# Substitutions in a minibinder against SarZ

SarZ is a bacterial transcriptional regulator with a helix-turn-helix DNA-binding motif. The site considered here was a largely helical surface that mixes aromatic and aliphatic side chains with polar and charged ones.

Target sequence: MSKVKNPTDEVLLLKNQICFSLYSSMHRLMKIYRPLLAAVGLTYPQYIVMLVLWEEEESTVSGLGDRLQLDSGTLTPLLKRLEQGGLIQRKRNPDDERVVIVSLTKNGKQLREKAKSIPEQIFCLSGIEEKQAIQLKEILDHFAST

Starting minibinder, 77 residues: SSRRRERLFRKFFALMAGASPKDFFRVLMGFFFFMEENDDDDDEEAEEAFARYLRNYLKRNNIPFDEERFREIFPPQ

Here is the predicted structure of the unmutated complex.
Amino acid sequence: MSKVKNPTDEVLLLKNQICFSLYSSMHRLMKIYRPLLAAVGLTYPQYIVMLVLWEEEESTVSGLGDRLQLDSGTLTPLLKRLEQGGLIQRKRNPDDERVVIVSLTKNGKQLREKAKSIPEQIFCLSGIEEKQAIQLKEILDHFAST
Amino acid sequence: SSRRRERLFRKFFALMAGASPKDFFRVLMGFFFFMEENDDDDDEEAEEAFARYLRNYLKRNNIPFDEERFREIFPPQ
Repeated sequence: MSKVKNPTDEVLLLKNQICFSLYSSMHRLMKIYRPLLAAVGLTYPQYIVMLVLWEEEESTVSGLGDRLQLDSGTLTPLLKRLEQGGLIQRKRNPDDERVVIVSLTKNGKQLREKAKSIPEQIFCLSGIEEKQAIQLKEILDHFAST
Repeated sequence: SSRRRERLFRKFFALMAGASPKDFFRVLMGFFFFMEENDDDDDEEAEEAFARYLRNYLKRNNIPFDEERFREIFPPQ
């Protein structure tokens, strides 16, 4: 008897294919990012932390966690390495020592200028046209918001 | 290496395929953070480190998982 798929099985396979497409896309994106970010001394997780701080200059560990949807246990090693690299500093809020303030150093602010070309280079290397990239981002943002 | 990343992804997927979409994507992001922060080319040490990272991540974030299934996917050394 041949292996016949019913409609429910096809729906489940399509759902898995979308998930694998997201994985494959992220994997490729990390490969493209890696040499560009290495040239400015960052890993991708460090880069997205820096993106938030380039917008805000100062945040808290919990604030970064909310923006990045990461727990403090994941963030703390990233922040420690960024601090050791001289790009940020961490200090406790004098009014509430449970709050850790994260701010850019002079070197962290200056690194923004070296990183300005990275988004365009990623875009060019991806082979995705600008109009399609905008549409894709809108779809993914909608998907992630709910 | 990409072969190691693909192998570890398959193990991640085997564990997390039954999770809610929200939990699946939370842990997927953790997987990629681990891959980018750990530049270790030793396959056996990388798998053990990933298993330890993943278990701690799941527990810290209160994401349910099957302990017996976890041990089948990441057998103790």

All structures, and all verdicts on whether a change helped binding, hurt it or left it alone, came from computation rather than measurement. Each design was made from, and compared with, the best one so far, called the reference. The first reference was the starting binder, which could not be placed reliably on SarZ. All substitutions were in the binder.

## Arg5 to Trp, Phe9 to Val, Glu37 to Leu

These three substitutions together came out behind in the prediction. They exchanged two charged side chains for hydrophobic ones and removed a ring from helix 1. The binding mode remained uncertain, so no contact could explain the setback.

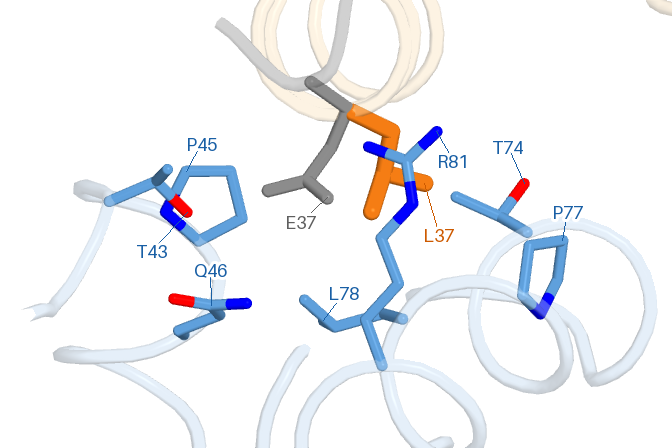
Glu37 to Leu, with the old side chain gray, the new one orange, and target residues including Thr43, Pro45 and Leu78 blue. Each close-up shows one of several predicted models, with close polar atoms joined by dashes; only those that persist from model to model count as bonds in the text.

## Phe33 to Tyr, Glu37 to Tyr, Arg60 to Gln

This combination was predicted to be deleterious. Helix 2 gained two tyrosines and helix 3 lost a positive charge, but without a dependable pose the cause stayed unknown.

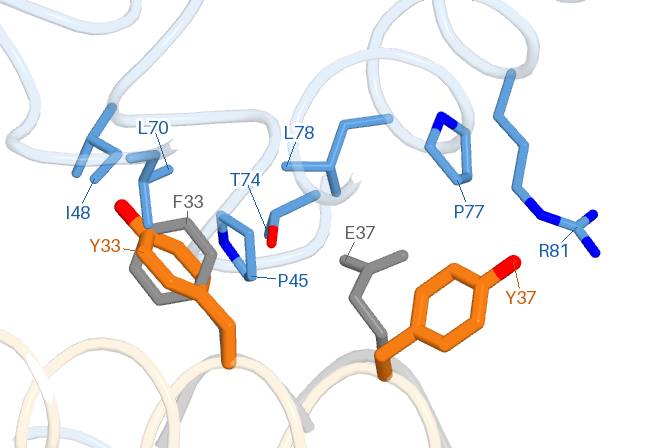
Phe33 to Tyr and Glu37 to Tyr, with target Pro45, Leu70 and Leu78.

## Phe33 to Ile, Glu36 to Gln, Glu37 to Gly

With these substitutions in helix 2, the design fell behind the reference in the prediction. Its placement was again unresolved. Glycine tends to destabilize helices, but its effect could not be separated from the loss of a ring and two negative charges.

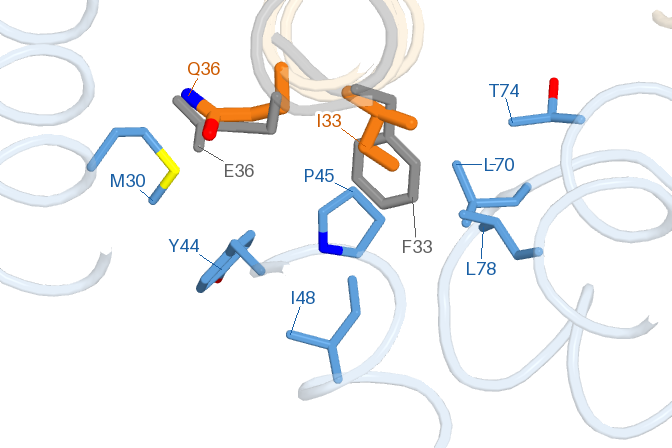
Phe33 to Ile and Glu36 to Gln, with target Met30, Pro45 and Ile48.

## Phe24 to His, Phe32 to Tyr, Glu37 to Leu, Tyr57 to Glu

The predicted effect of these four substitutions was deleterious. Three aromatic positions became more polar and an acidic one became hydrophobic, with no trustworthy interface to show which mattered.

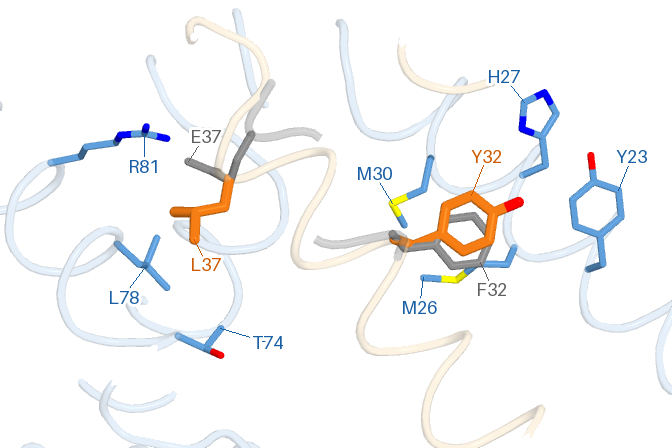
Glu37 to Leu and Phe32 to Tyr, with target Tyr23, Met26 and Leu78.

## Phe13 to Asn

Phe13 to Asn was predicted to be neutral and was not kept. The small amide in helix 1 only grazed target Asn16 and Cys19, and the reference offered no reliable contacts for comparison.

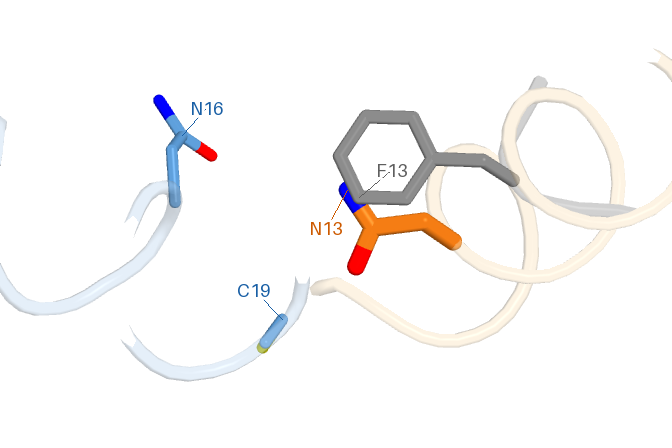
Phe13 to Asn, with target Asn16 and Cys19.

## Ser2 to Ala, Phe9 to Leu, Tyr57 to Phe, Arg60 to Glu

The prediction put this design behind the reference. The charge reversal in helix 3 was chemically the most drastic change, but it came with three others, and no convincing pose emerged to explain the result.

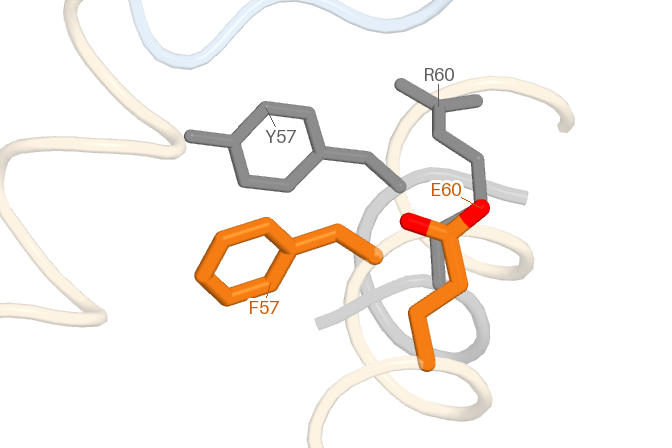
Arg60 to Glu and Tyr57 to Phe, with the old binder overlaid on the new pose and no target residue near enough to draw.

## Phe9 to Trp, Phe32 to Met, Arg60 to Lys

Together, these substitutions were predicted to be deleterious. Each preserved hydrophobicity or charge while altering shape. The binder's position stayed in doubt, leaving no structural explanation.

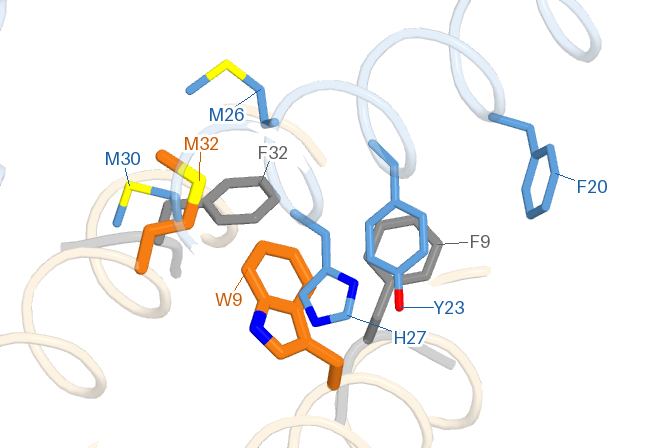
Phe32 to Met and Phe9 to Trp, with target Phe20, Tyr23 and Met30.

## Phe9 to Tyr

Phe9 to Tyr came out about level in the prediction and was not adopted. Adding a hydroxyl to this helix 1 ring did not settle how the binder sat on SarZ.

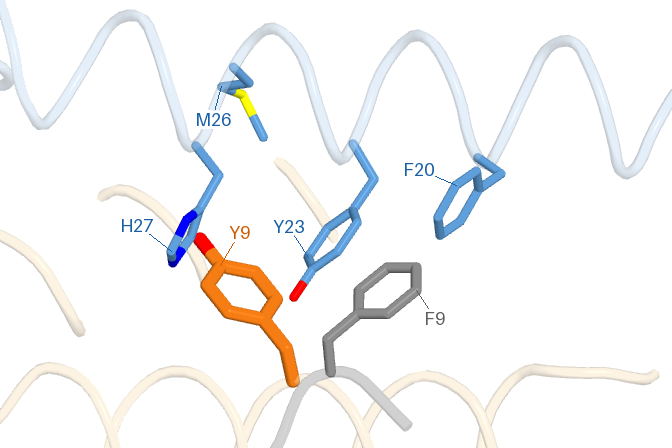
Phe9 to Tyr, with target Phe20, Tyr23, Met26 and His27.

## Met29 to Arg, Phe33 to Leu, Ala49 to Glu

This set came out behind in the prediction. It added a charge to each of helices 2 and 3 and removed a ring, but the modelled complex was too uncertain to interpret.

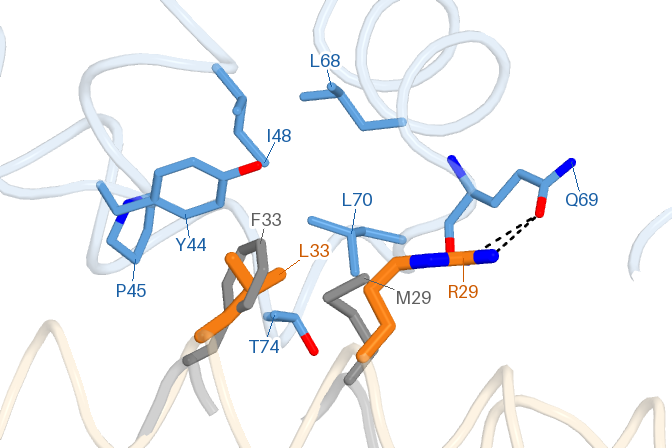
Phe33 to Leu and Met29 to Arg, with target Pro45, Gln69 and Leu70.

## Phe9 to Asn, Glu37 to Asp, Tyr53 to His, Asn61 to His

These substitutions, spread over all three helices, were predicted to be deleterious. No reliable contacts were available to say why, and the starting binder remained the reference.

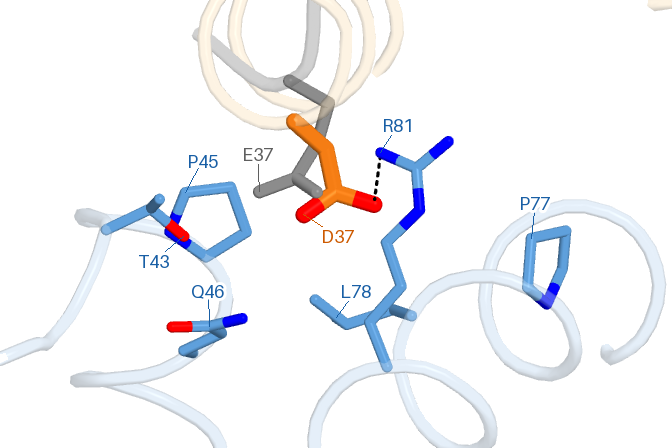
Glu37 to Asp, with target Thr43, Pro45 and Arg81.

## Ser2 to Asp

Ser2 to Asp was neutral in the prediction and was set aside. The new carboxylate at the start of helix 1 formed a salt bridge with target Lys31. Exposed ion pairs compete with water, which may explain why this one brought no clear advantage.

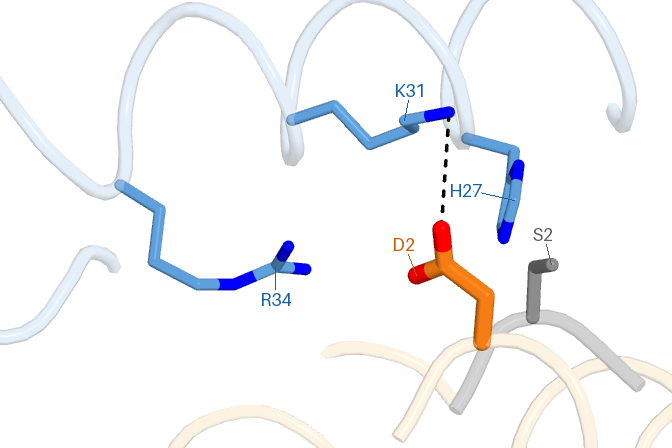
Ser2 to Asp, with target His27, Lys31 and Arg34.

## Arg5 to Tyr

Arg5 to Tyr came out ahead in the prediction, and the design became the reference. Where the binder had lacked a dependable pose, Tyr5 in helix 1 now rested against target His27. The ring probably offered a better packing surface, and removing a positive charge may have suited a target helix bearing Lys31 and Arg34. Tryptophan, also aromatic and uncharged, had been tried here only alongside two other substitutions that could have masked its effect.

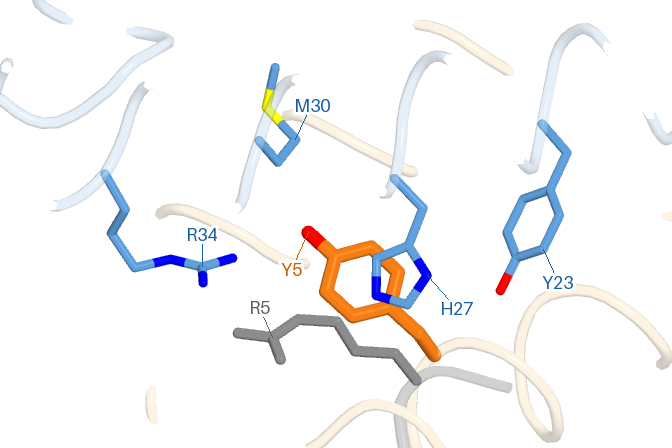
Arg5 to Tyr, with target Tyr23, His27, Met30 and Arg34.

## Pro21 to Leu

Pro21 to Leu was predicted to be beneficial and was carried forward. The proline, early in helix 2, had made no consistent contact, whereas leucine lay against target Lys15. The backbone of binder Ala19 also gained a hydrogen bond to that lysine. Lysine offers both a hydrocarbon stem and a charged tip, so leucine may have covered the stem while letting the preceding loop meet the tip.

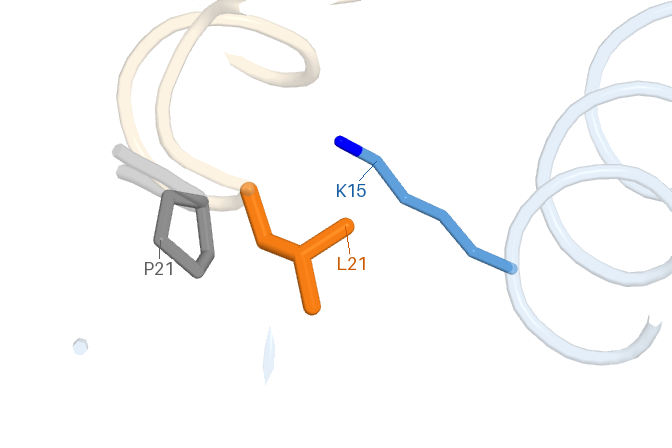
Pro21 to Leu, with target Lys15.

## Glu36 to Ser

Glu36 to Ser fell far behind in the prediction and was discarded. From helix 2, the glutamate had packed against target Met30 and Pro45 and formed a salt bridge with target Arg34. With serine, the binder could no longer be placed with confidence. Serine has neither the reach nor the charge of glutamate, suggesting that these interactions helped anchor the pose.

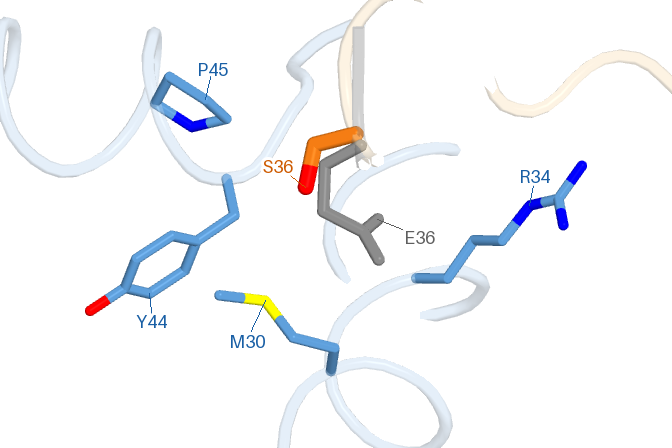
Glu36 to Ser, with target Met30, Arg34, Tyr44 and Pro45.

## Ser2 to Asp, Lys22 to Arg, Asp40 to Glu

This trio came out far ahead in the prediction, and all three substitutions entered the reference. At binder position 2, a hydrogen bond to target Lys31 became a salt bridge. In helix 2, Lys22 had touched target Thr146, while Arg22 had no steady partner in this model. Loop position 40 had none before or after.

These contacts did not account for so large a gain. Asp2 alone had been neutral in the starting binder, so it may have needed an established pose, or the other substitutions may have contributed.

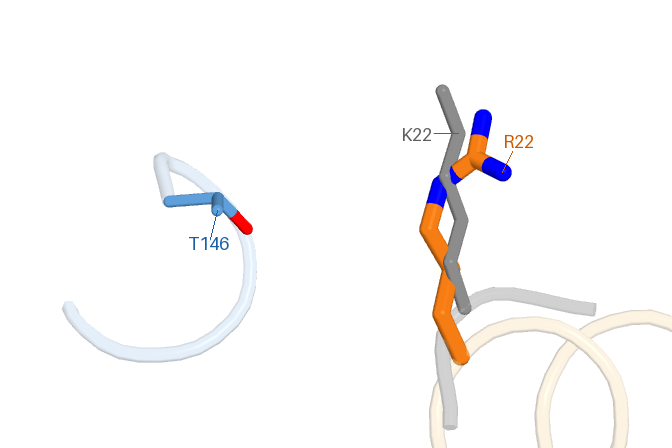
Lys22 to Arg, with target Thr146.

## Phe25 to Ala, Arg26 to Lys, Val27 to Ala, Asp39 to Gln

The four substitutions were predicted to be beneficial as a group and were all retained. In helix 2, Phe25 had contacted target Leu22 and Phe143, and Ala25 kept only the latter. Binder positions 26 and 27 made no lasting contact in either design. In the loop, Gln39 leaned on target Arg81, which Asp39 had merely brushed, and binder Phe33 gained contact with target Thr74.

A smaller residue at position 25 may have let helix 2 seat better, although no design tested this separately.

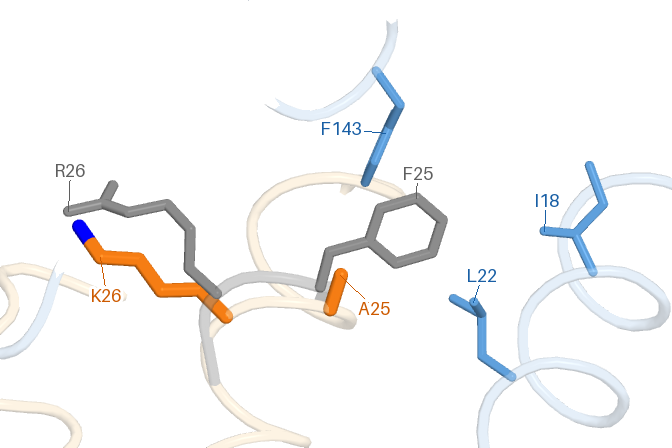
Phe25 to Ala and Arg26 to Lys, with target Ile18, Leu22 and Phe143.

## Arg60 to Lys

Arg60 to Lys was predicted to be deleterious, so arginine stayed. From helix 3, it had packed against target Asp71 and Gly73, with a salt bridge to Asp71 and a hydrogen bond to target Thr74. Lysine preserved only the packing on Asp71. Positive charge alone was apparently insufficient, probably because arginine's flat guanidinium group can donate hydrogen bonds to partners spread farther apart.

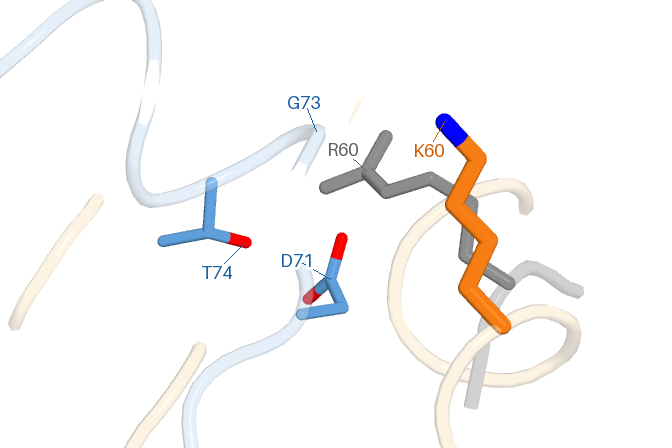
Arg60 to Lys, with target Asp71, Gly73 and Thr74.

## Phe13 to Ile, Gly18 to Ile, Leu21 to His, Gln39 to Lys

The prediction placed this design far behind the reference. Binder Phe13 had packed against target Phe20, Leu21 against target Ile18 and Phe143, and Gln39 against target Arg81, while loop residue Gly18 had skimmed target Lys15. None of the replacements held a steady contact.

Binder Phe9 also lost target Phe20, and the backbones of binder Ala17 and Ala19 lost their hydrogen bonds to target Lys15. New contacts ran from binder Lys26, Tyr53 and Tyr57 to target Gln69, Thr74 and Asp71, respectively. The binder seemed to have shifted away from a hydrophobic patch, though no single substitution could be blamed.

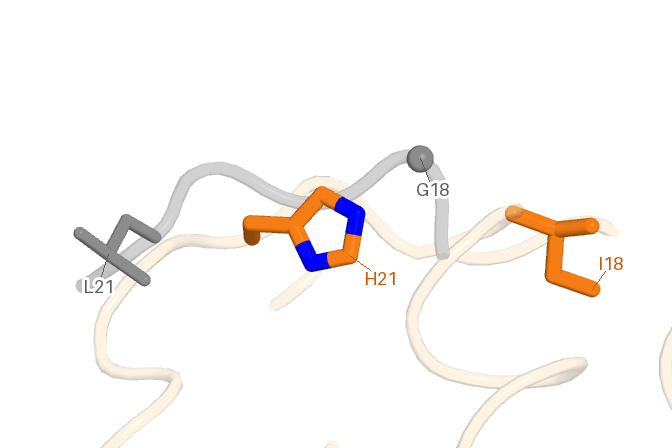
Leu21 to His and Gly18 to Ile, with the old binder superimposed on the new pose and no target residue within drawing range.

## Phe33 to Leu

Phe33 to Leu was predicted to be neutral, leaving the reference unchanged. The ring in helix 2 had reached target Pro45, Ile48, Leu70, Thr74 and Leu78, whereas leucine touched only Pro45 and Leu70. A smaller hydrophobic side chain appeared sufficient here, despite covering less of the target.

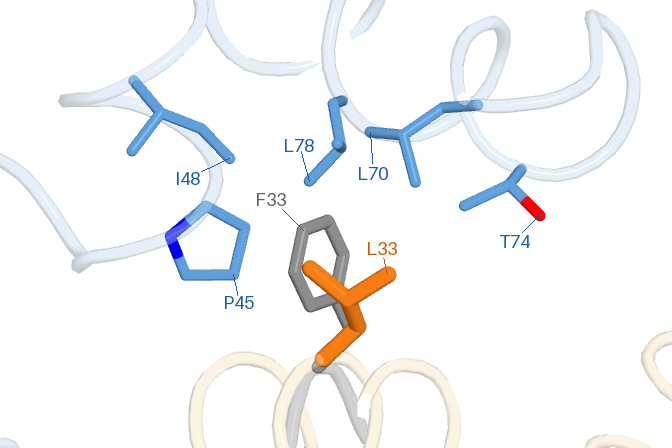
Phe33 to Leu, with target Pro45, Ile48, Leu70, Thr74 and Leu78.

## The resulting binder

The best design carried Ser2 to Asp, Arg5 to Tyr, Pro21 to Leu, Lys22 to Arg, Phe25 to Ala, Arg26 to Lys, Val27 to Ala, Asp39 to Gln and Asp40 to Glu. It came out far ahead of the start in the prediction, with a confidently modelled interface.

Final sequence: SDRRYERLFRKFFALMAGASLRDFAKALMGFFFFMEENQEDDDEEAEEAFARYLRNYLKRNNIPFDEERFREIFPPQ

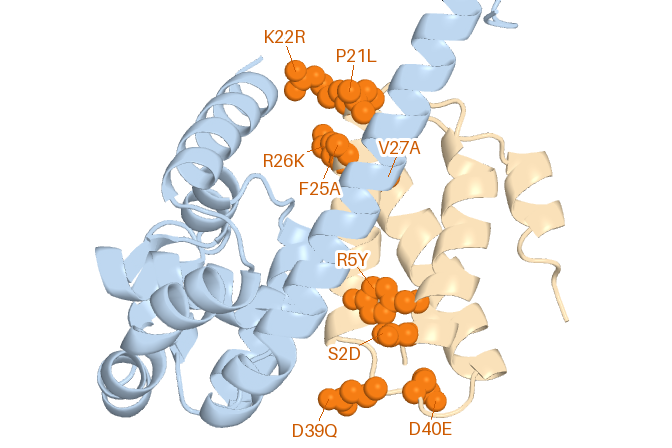
The final complex, with SarZ pale blue, the binder pale orange and side chains that differ from the start as orange spheres.

## What SarZ wants from a binder

Along binder helix 1, the predictions favored aromatic packing, with Tyr5 on target His27 and Phe9 and Phe13 on target Phe20. Nearby, binder Asp2 paired with target Lys31, while the backbones of binder Ala17 and Ala19 held target Lys15.

In helix 2, they favored a hydrophobic face, with leucine at position 21 against target Ile18 and Phe143, room for alanine at 25, and phenylalanine or leucine at 33. Binder Phe24, Leu28, Phe31 and Phe32 covered the target helix from Cys19 to Met30, and in the final model binder Arg22 hydrogen-bonded to target Thr146 and the backbone of target Phe143. None of those five was tested alone.

The clearest polar preferences were for a long acidic side chain at binder position 36, facing target Arg34, and arginine at 60, bridging target Asp71 and Thr74. Binder Glu37, Gln39 and Asn61 added contacts with target Thr43, Arg81 and Asp71, respectively. The predictions argued against trimming binder Glu36 to serine, treating lysine as equivalent to Arg60, or disturbing positions 13, 18, 21 and 39 together.